# Nanobody substitutions against a DUF4258 domain-containing protein

The target is a DUF4258 domain-containing protein from Planctomycetota.

Target sequence: MNLHDALIDWDEPDDENSNTGHIAEHGLTPDEVESALFDGDTTFDVSDSSGRPIAFGKTVTGRFIAIVFEVLNIADPLIVRPITAYEVSEPRK

Starting nanobody, numbered sequentially along the chain: QVKLEESGGGLVQAGRSLRLSCAASEHLSRFLAMGWFRQAPGKERESVAVIVLNGLETSYADSVKGRFTISRDNAKKTLYLQMNSLKPEDTAVYYCAAARLSSSGRWSWGQGTQVTVSS

Structure prediction before any mutation:
């Protein structure tokens, strides 16, 4: 059993209400979202307002984004499904 | 690479309790999930308990539900497994694991701690 595999669950791009469509409304691509999720400095928290998991990370294109997601499977494999993503100010102060 | 160091294992009589600890070298916000896995001789490694974030979601193997409790302490950078009502079939090497999302590898593993439950 390979416990190292990661799965990101993306809807088909042409599906109504697809998560790829939702992130595209904010000018982001699945590749950018994945690069932020996989970045070594990315942190994870729980959104105070929705109670959903949220990640904060930097894309390979240099954008700092928040990613709201759900966990579809929490043990081998770990599967997450992005719900939406949007650019935010990187905290430095 | 994150370092995970388990402690608290040992030899214990059936029906008694142990608490395992796992000290992480990094703040736990770097991990989406942390967990305990175990491997008995001649068996495959199996999931025992997994915790997402500060307990947003937990999962337990059926064989340990109601007896084992996973928890974590962000301030101490430590993951815990409280093991109550231990049985001989709980005998195994217990591994702490932590996951961030990564394209090449998501679980970092500790070296393991032996738990032996005698009748």
């Amino acid at each position: 059993m390979n416990l190292h595999d990661a799965l990101i669950d993306w809807d088909e791009p042409d599906d109504e209400n697809s998560n790829t469509g939702h992130i595209a409304e904010h000018g982001l691509t699945p590749d950018e979202v994945e690069s932020a999720l996989f970045d070594g400095d990315t942190t994870f928290d729980v959104s105070d307002s929705s109670g959903r998991p949220i990640a904060f990370g930097k894309t390979v294109t240099g954008r700092f984004i928040a990613i709201v997601f759900e966990v579809l499977n929490i043990a081998d494999p770990l599967i997450v499904r992005p719900i939406t993503a949007y650019e935010v100010s990187e905290p430095r102060k | 690479q994150v370092k995970l160091e388990e402690s608290g294992g040992g030899l214990v009589q059936a029906g008694r309790s142990l608490r395992l600890s796992c000290a992480a070298s990094e703040h736990l916000s770097r991990f989406l999930a942390m967990g305990w896995f175990r491997q008995a001789p001649g068996k495959e490694r199996e999931s025992v308990a997994v915790i997402v974030l500060n307990g947003l979601e937990t999962s337990y193997a059926d064989s340990v539900k109601g007896r084992f409790t996973i928890s974590r302490d962000n301030a101490k950078k430590t993951l815990y497994l409280q093991m109550n009502s231990l049985k001989p079939e709980d005998t195994a090497v217990y591994y702490c694991a932590a996951a961030r999302l990564s394209s090449s590898g998501r679980w970092s593993w500790g070296q393991g701690t032996q738990v032996t439950v005698s009748s």

All structures and effects reported here come from computational prediction, not from measurement.

## 1. Mutant L101Y+S102Y

L101Y+S102Y in CDR3 is predicted to weaken binding greatly relative to the starting design, which stays the parent sequence. Binder L101 sits against the hydrophobic target residues L37, F38, F44, L78 and V80, while S102 grazes target A6 and F38. The mutant has no reliable placement on the target. Two bulky, polar-tipped rings may be too much for this patch.

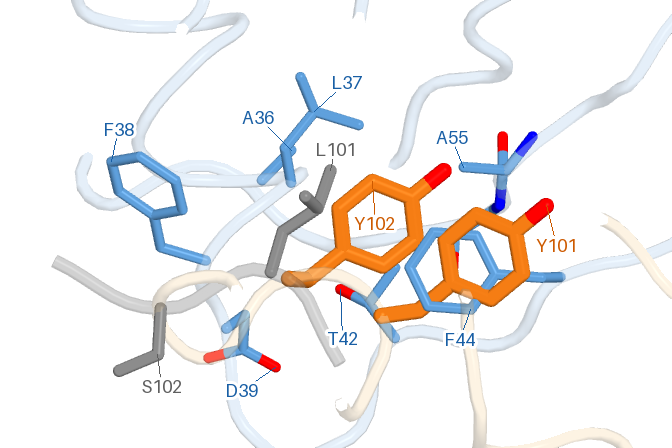
L101Y+S102Y overlaid on the parent's pose near target L37, F38 and F44, with old side chains gray, new ones orange and target residues blue. Dashes in these pictures mark polar contacts in a single prediction; a bond that most other predictions lack is treated as absent in the text.

## 2. Mutant F31L+G105P

F31L+G105P leaves predicted binding about the same and is not kept. In CDR1, either residue at 31 only brushes target F44. In CDR3, position 105 trades a faint contact with target H4 for one with D5. Binder L32 and R106 gain contacts while L53, S59 and L101 lose some, and these shifts may cancel.

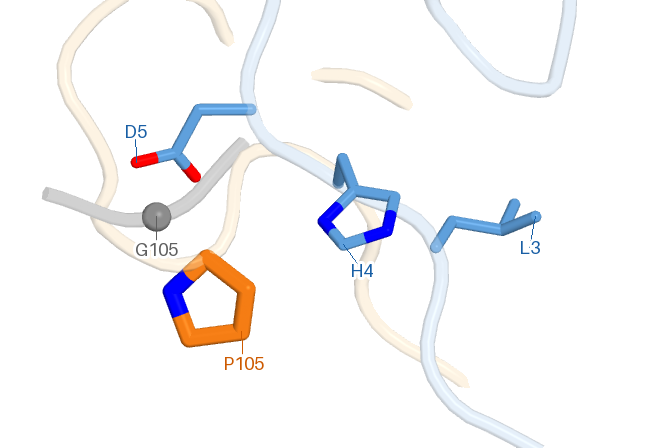
G105P beside target L3, H4 and D5.

## 3. Mutant L32R+V50A

L32R+V50A is predicted to bind much more weakly, so the parent sequence stands. Binder L32 in CDR1 rests on target F44, F69 and L78, and V50 in CDR2 on target I74. The model cannot place the mutant with confidence. A charge among hydrophobic side chains is a plausible cause, as is the shortened side chain at 50.

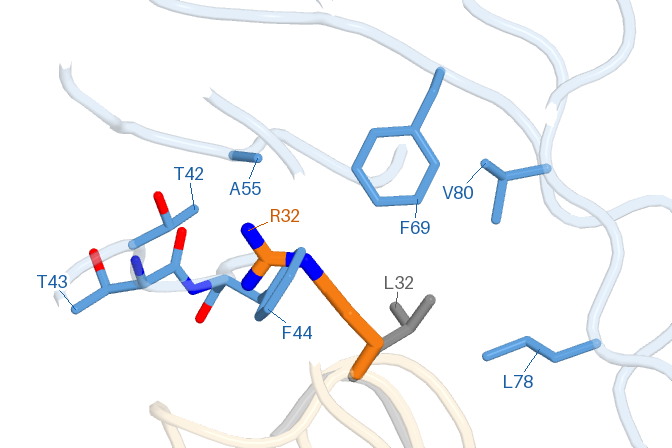
L32R overlaid on the parent's pose near target F44, F69 and L78.

## 4. Mutant R30Q+S104L

R30Q+S104L scores below the parent sequence and is dropped. Binder R30 in CDR1 forms a salt bridge with target D41 and a hydrogen bond to the target G40 backbone. Neutral Q30 keeps neither and only skims target G40, T42 and F44. In CDR3, L104 gains a backbone hydrogen bond with target A6 where serine had no stable contact, but binder L101 loses target L78 and V80. The losses apparently outweigh the gain.

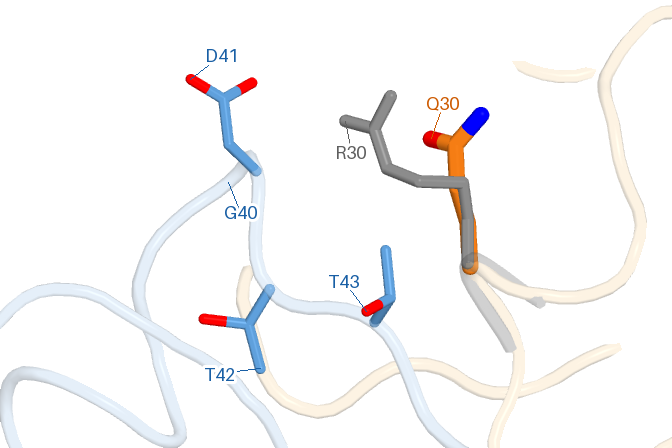
R30Q beside target G40, D41, T42 and T43.

## 5. Mutant T58L+L101M

T58L+L101M is predicted to impair binding and is not carried forward. In CDR2, position 58 loses its faint contact with target I74, and neighboring S59 loses I74 too. The longer M101 reaches target A6 and I8 but gives up L78, while binder S29 gains target T43. Flexible methionine may fit less snugly than branched leucine, though the CDR2 losses could also be responsible.

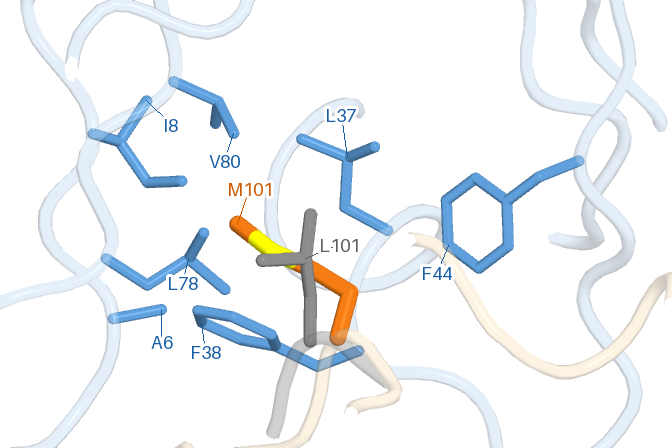
L101M among target A6, I8, L37, F38, F44, L78 and V80.

## 6. Mutant R30Y+L56V

R30Y+L56V is predicted to strengthen binding and becomes the parent sequence. Y30 gives up arginine's salt bridge and hydrogen bond to lie against target D41 and T43, and binder S29 also gains T43. In CDR2, V56 keeps leucine's contacts with target V46 and P53. A broad ring may suit this target loop better than a flexible charged chain, although the two substitutions are not tested apart.

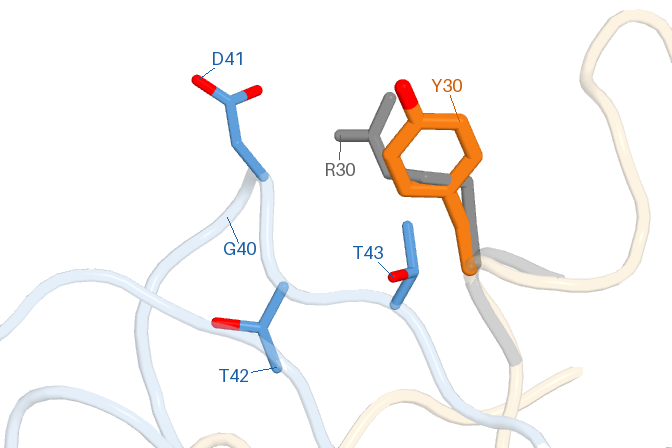
R30Y beside target G40, D41, T42 and T43.

## 7. Mutant L32D+A33L

L32D+A33L is predicted to weaken binding sharply and is discarded. In the parent sequence, L32 lies against target F44 and F69, and its CDR1 neighbor A33 just reaches target L78. No dependable complex emerges for the mutant. Burying a carboxylate against aromatic rings is probably costly, and the larger L33 may add crowding.

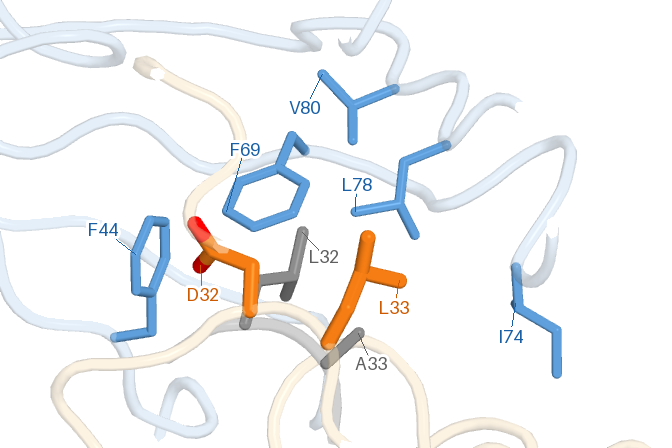
L32D+A33L overlaid on the parent's pose near target F44, F69, I74 and L78.

## 8. Mutant S103Y+G105I

With S103Y+G105I in CDR3, the nanobody is predicted to bind more weakly, and the parent sequence is retained. S103 only grazes target D5 and F38, and G105 only D5. Y103 now leans on target F38, while I105 meets target A6 and L78 and makes a backbone hydrogen bond with H4. These added contacts do not explain the decline.

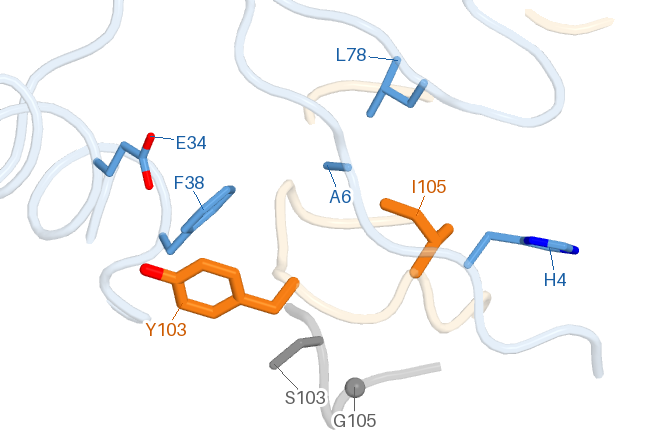
S103Y+G105I near target H4, A6, F38 and L78, with the parent overlaid on the mutant's pose.

## 9. Mutant L53V+S104R

L53V+S104R is predicted to improve binding, making this the new parent sequence. In CDR2, the shorter V53 keeps target F44 and D45 but releases V46 and P53. S104 only brushes target D5, whereas R104 lies along D5 and F38 and forms a backbone hydrogen bond with target A6. Arginine's long chain and flat, positive head plausibly suit a surface that is both aromatic and acidic, though no salt bridge appears.

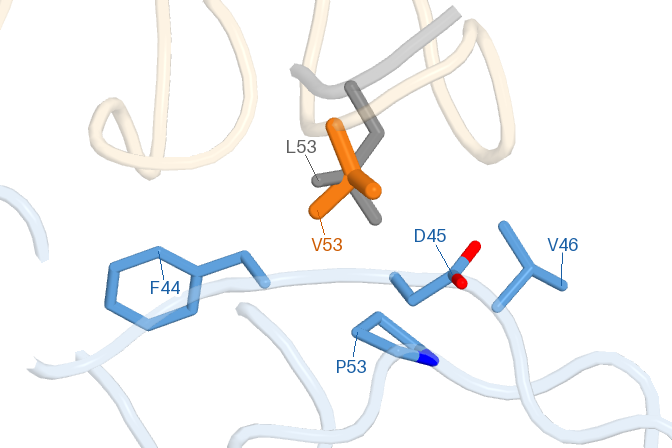
L53V beside target F44, D45, V46 and P53.

## 10. Mutant Y30R+V56I

Y30R+V56I scores far below the parent sequence and is set aside. R30 recovers its salt bridge with target D41 and its hydrogen bond to the G40 backbone, replacing tyrosine's contacts with D41 and T43. I56 touches target V46 and R52 as well as P53. Read with mutant 6, this suggests a preference for tyrosine at 30, valine at 56, or both.

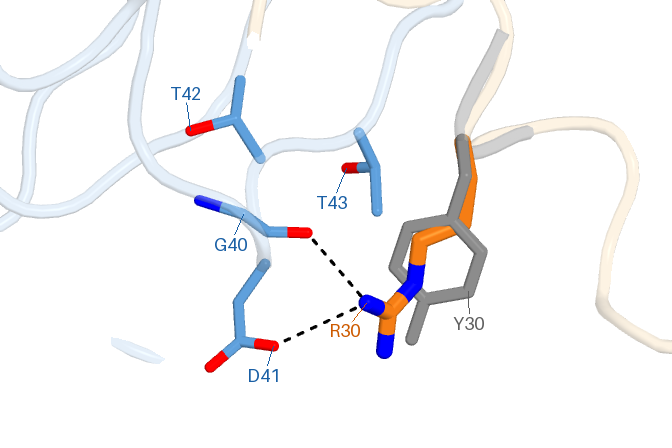
Y30R beside target G40, D41, T42 and T43.

## 11. Mutant F31T+R104G

A large predicted weakening of binding follows F31T+R104G, which is not kept. Position 31 remains in marginal contact with target F44. G104 keeps the backbone hydrogen bond with target A6 but has no side chain to cover D5 and F38. Binder V56 and L101 gain target V46 and L78, respectively. Losing arginine is the more visible explanation, although F31 could help shape CDR1.

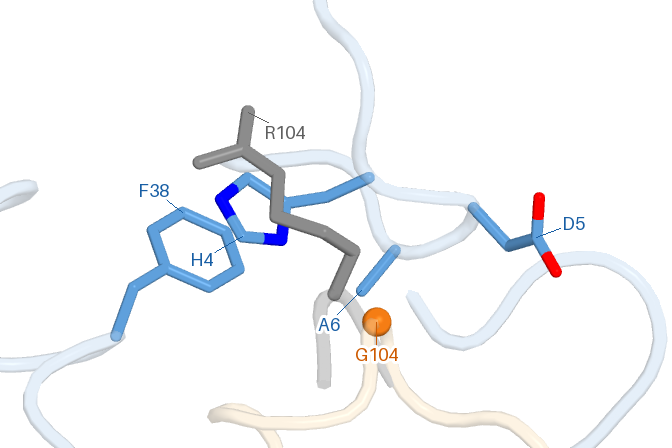
R104G beside target H4, D5, A6 and F38.

## 12. Mutant S29R+F31K

S29R+F31K is predicted to impair binding severely, leaving the parent sequence in place. Binder S29 touches target T43 and forms a backbone hydrogen bond with the target strand at F44, which F31 only skims. The mutant's position on the target is uncertain. Two long, charged side chains may disturb the CDR1 shape that permits this pairing.

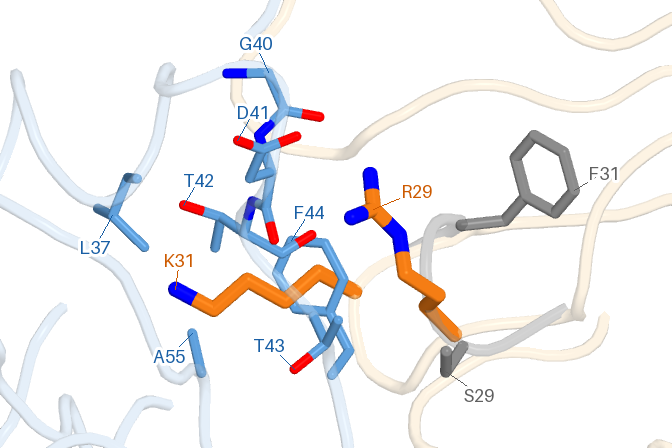
S29R+F31K overlaid on the parent's pose near target D41, T42, T43 and F44.

## 13. Mutant V52I+A99L

V52I+A99L is predicted to bind more tightly and takes over as the parent sequence. In CDR2, position 52 shifts from target I74 to V71, while binder A33 picks up I74. In CDR3, L99 settles against target L78, which alanine hardly reached. Binder L101 also gains target L78, and V56 gains V46. Together, the larger aliphatic side chains seem to fill space over this hydrophobic surface.

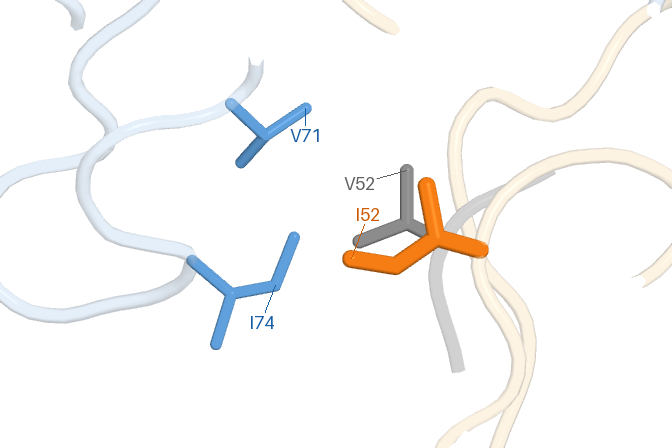
V52I beside target V71 and I74.

## 14. Mutant S29D+R104K

S29D+R104K is predicted to weaken binding and is dropped. D29 preserves serine's contact with target T43 and its backbone bond with F44. In this parent, R104 touches target A6 and F38 and makes a backbone hydrogen bond with D5, but K104 keeps only F38. Binder R106 trades target H4 for a salt bridge with D5. Positive charge at 104 may not be enough, though D29 could also be unfavorable near the acidic target D41 and D45.

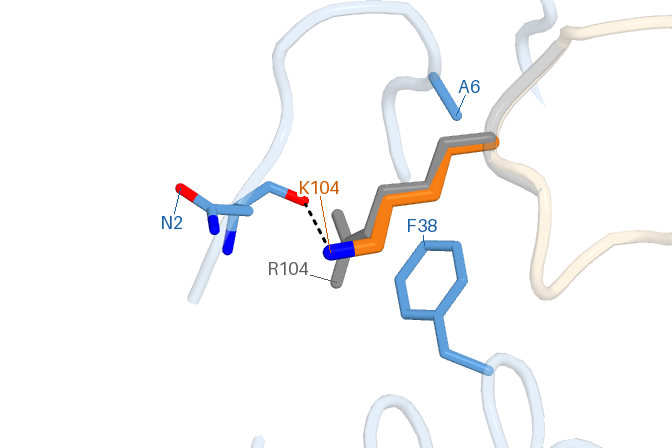
R104K beside target N2, A6 and F38.

## 15. Mutant V53L+R104S

V53L+R104S, which undoes mutant 9, is predicted to bind far more weakly and is not adopted. L53 keeps target F44 and trades D45 for V46 and P53. S104 has only a backbone bond with target A6, losing arginine's hold on D5 and F38. Binder L32 and I52 gain contacts, but S29, L101 and R106 lose target T43, V80 and H4, respectively. The result supports V53 and R104 as a pair.

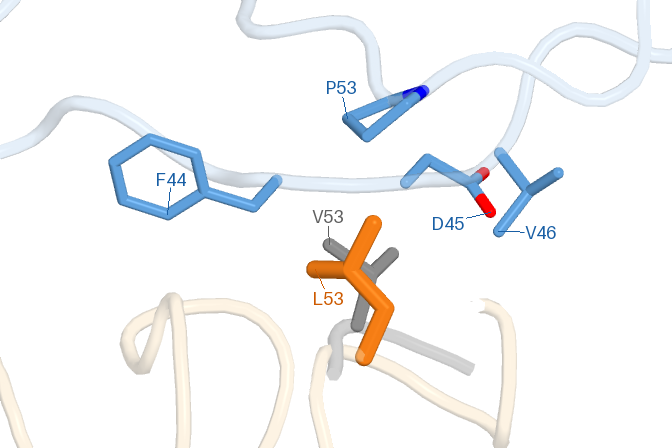
V53L beside target F44, D45, V46 and P53.

## 16. Mutant I52W+V53Y

I52W+V53Y scores far below the parent sequence, which is retained. W52 adds target I74 to V71, and Y53 adds target V46 and P53 to F44 and D45. Binder R104 and R106 also gain contacts around target D5. However, binder A33 loses target I74, V56 loses P53 and L101 loses V80. The large rings may displace their neighbors from a better fit.

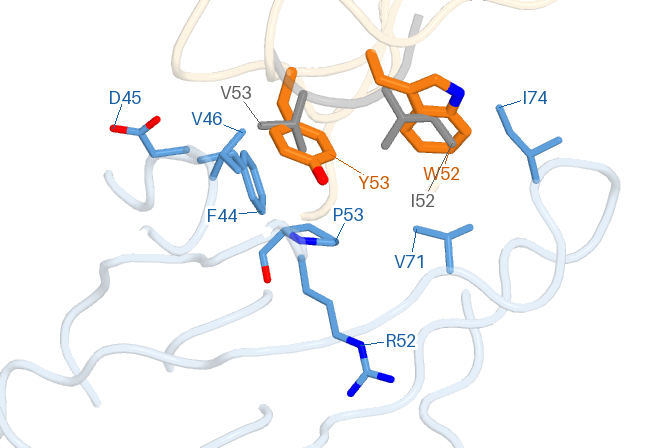
I52W+V53Y near target F44, D45, V46, P53, V71 and I74.

## 17. Mutant L32G+S102D

L32G+S102D is predicted to impair binding greatly and is discarded. L32 covers target F44, F69 and L78, and S102 rests against target F38. The model finds no convincing arrangement for the mutant. Glycine probably leaves a hydrophobic gap, while aspartate would bring a charge against an aromatic ring.

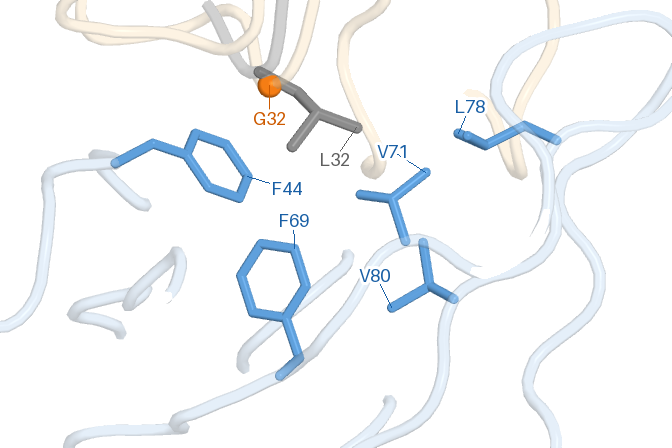
L32G overlaid on the parent's pose near target F44, F69 and L78.

## The best design and what the target favors

The best design is mutant 13, carrying R30Y+V52I+L53V+L56V+A99L+S104R. It is predicted to bind far more tightly than the starting nanobody, with a confidently modelled interface.

Final sequence: QVKLEESGGGLVQAGRSLRLSCAASEHLSYFLAMGWFRQAPGKERESVAVIIVNGVETSYADSVKGRFTISRDNAKKTLYLQMNSLKPEDTAVYYCAALRLSSRGRWSWGQGTQVTVSS

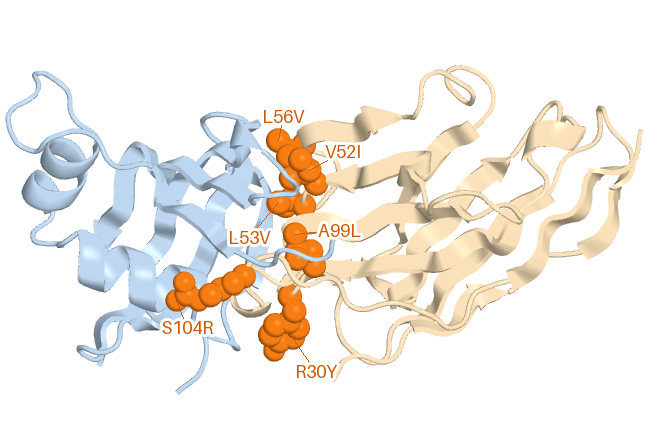
The final complex, with the target pale blue, the binder pale orange and side chains that differ from the start as orange spheres.

The predictions favor medium-sized aliphatic side chains over the target's hydrophobic face of L37, F38, F44, F69, L78 and V80. Binder L32 and L101 cover it, with L99 added at target L78. Nearby, A33 and I52 meet target I74 and V71, and compact valines at 53 and 56 lie along target F44 to V46 and P53.

At the edges, the favored design has serine at 29 pairing its backbone with target F44, tyrosine at 30 over target D41 and T43, and R100 hydrogen bonded to the target G40 backbone. Serine at 102 touches target F38, and arginine at 104 spans target D5, A6 and F38. Substitutions always come in pairs here, so each single-position preference is an inference.

The predictions argue against charge or glycine at 32, aromatic pairs at 52 and 53 or at 101 and 102, long positive side chains at 29 and 31 together, and replacing R104. They favor a close fit on the hydrophobic face over simply adding bulk, contacts or salt bridges.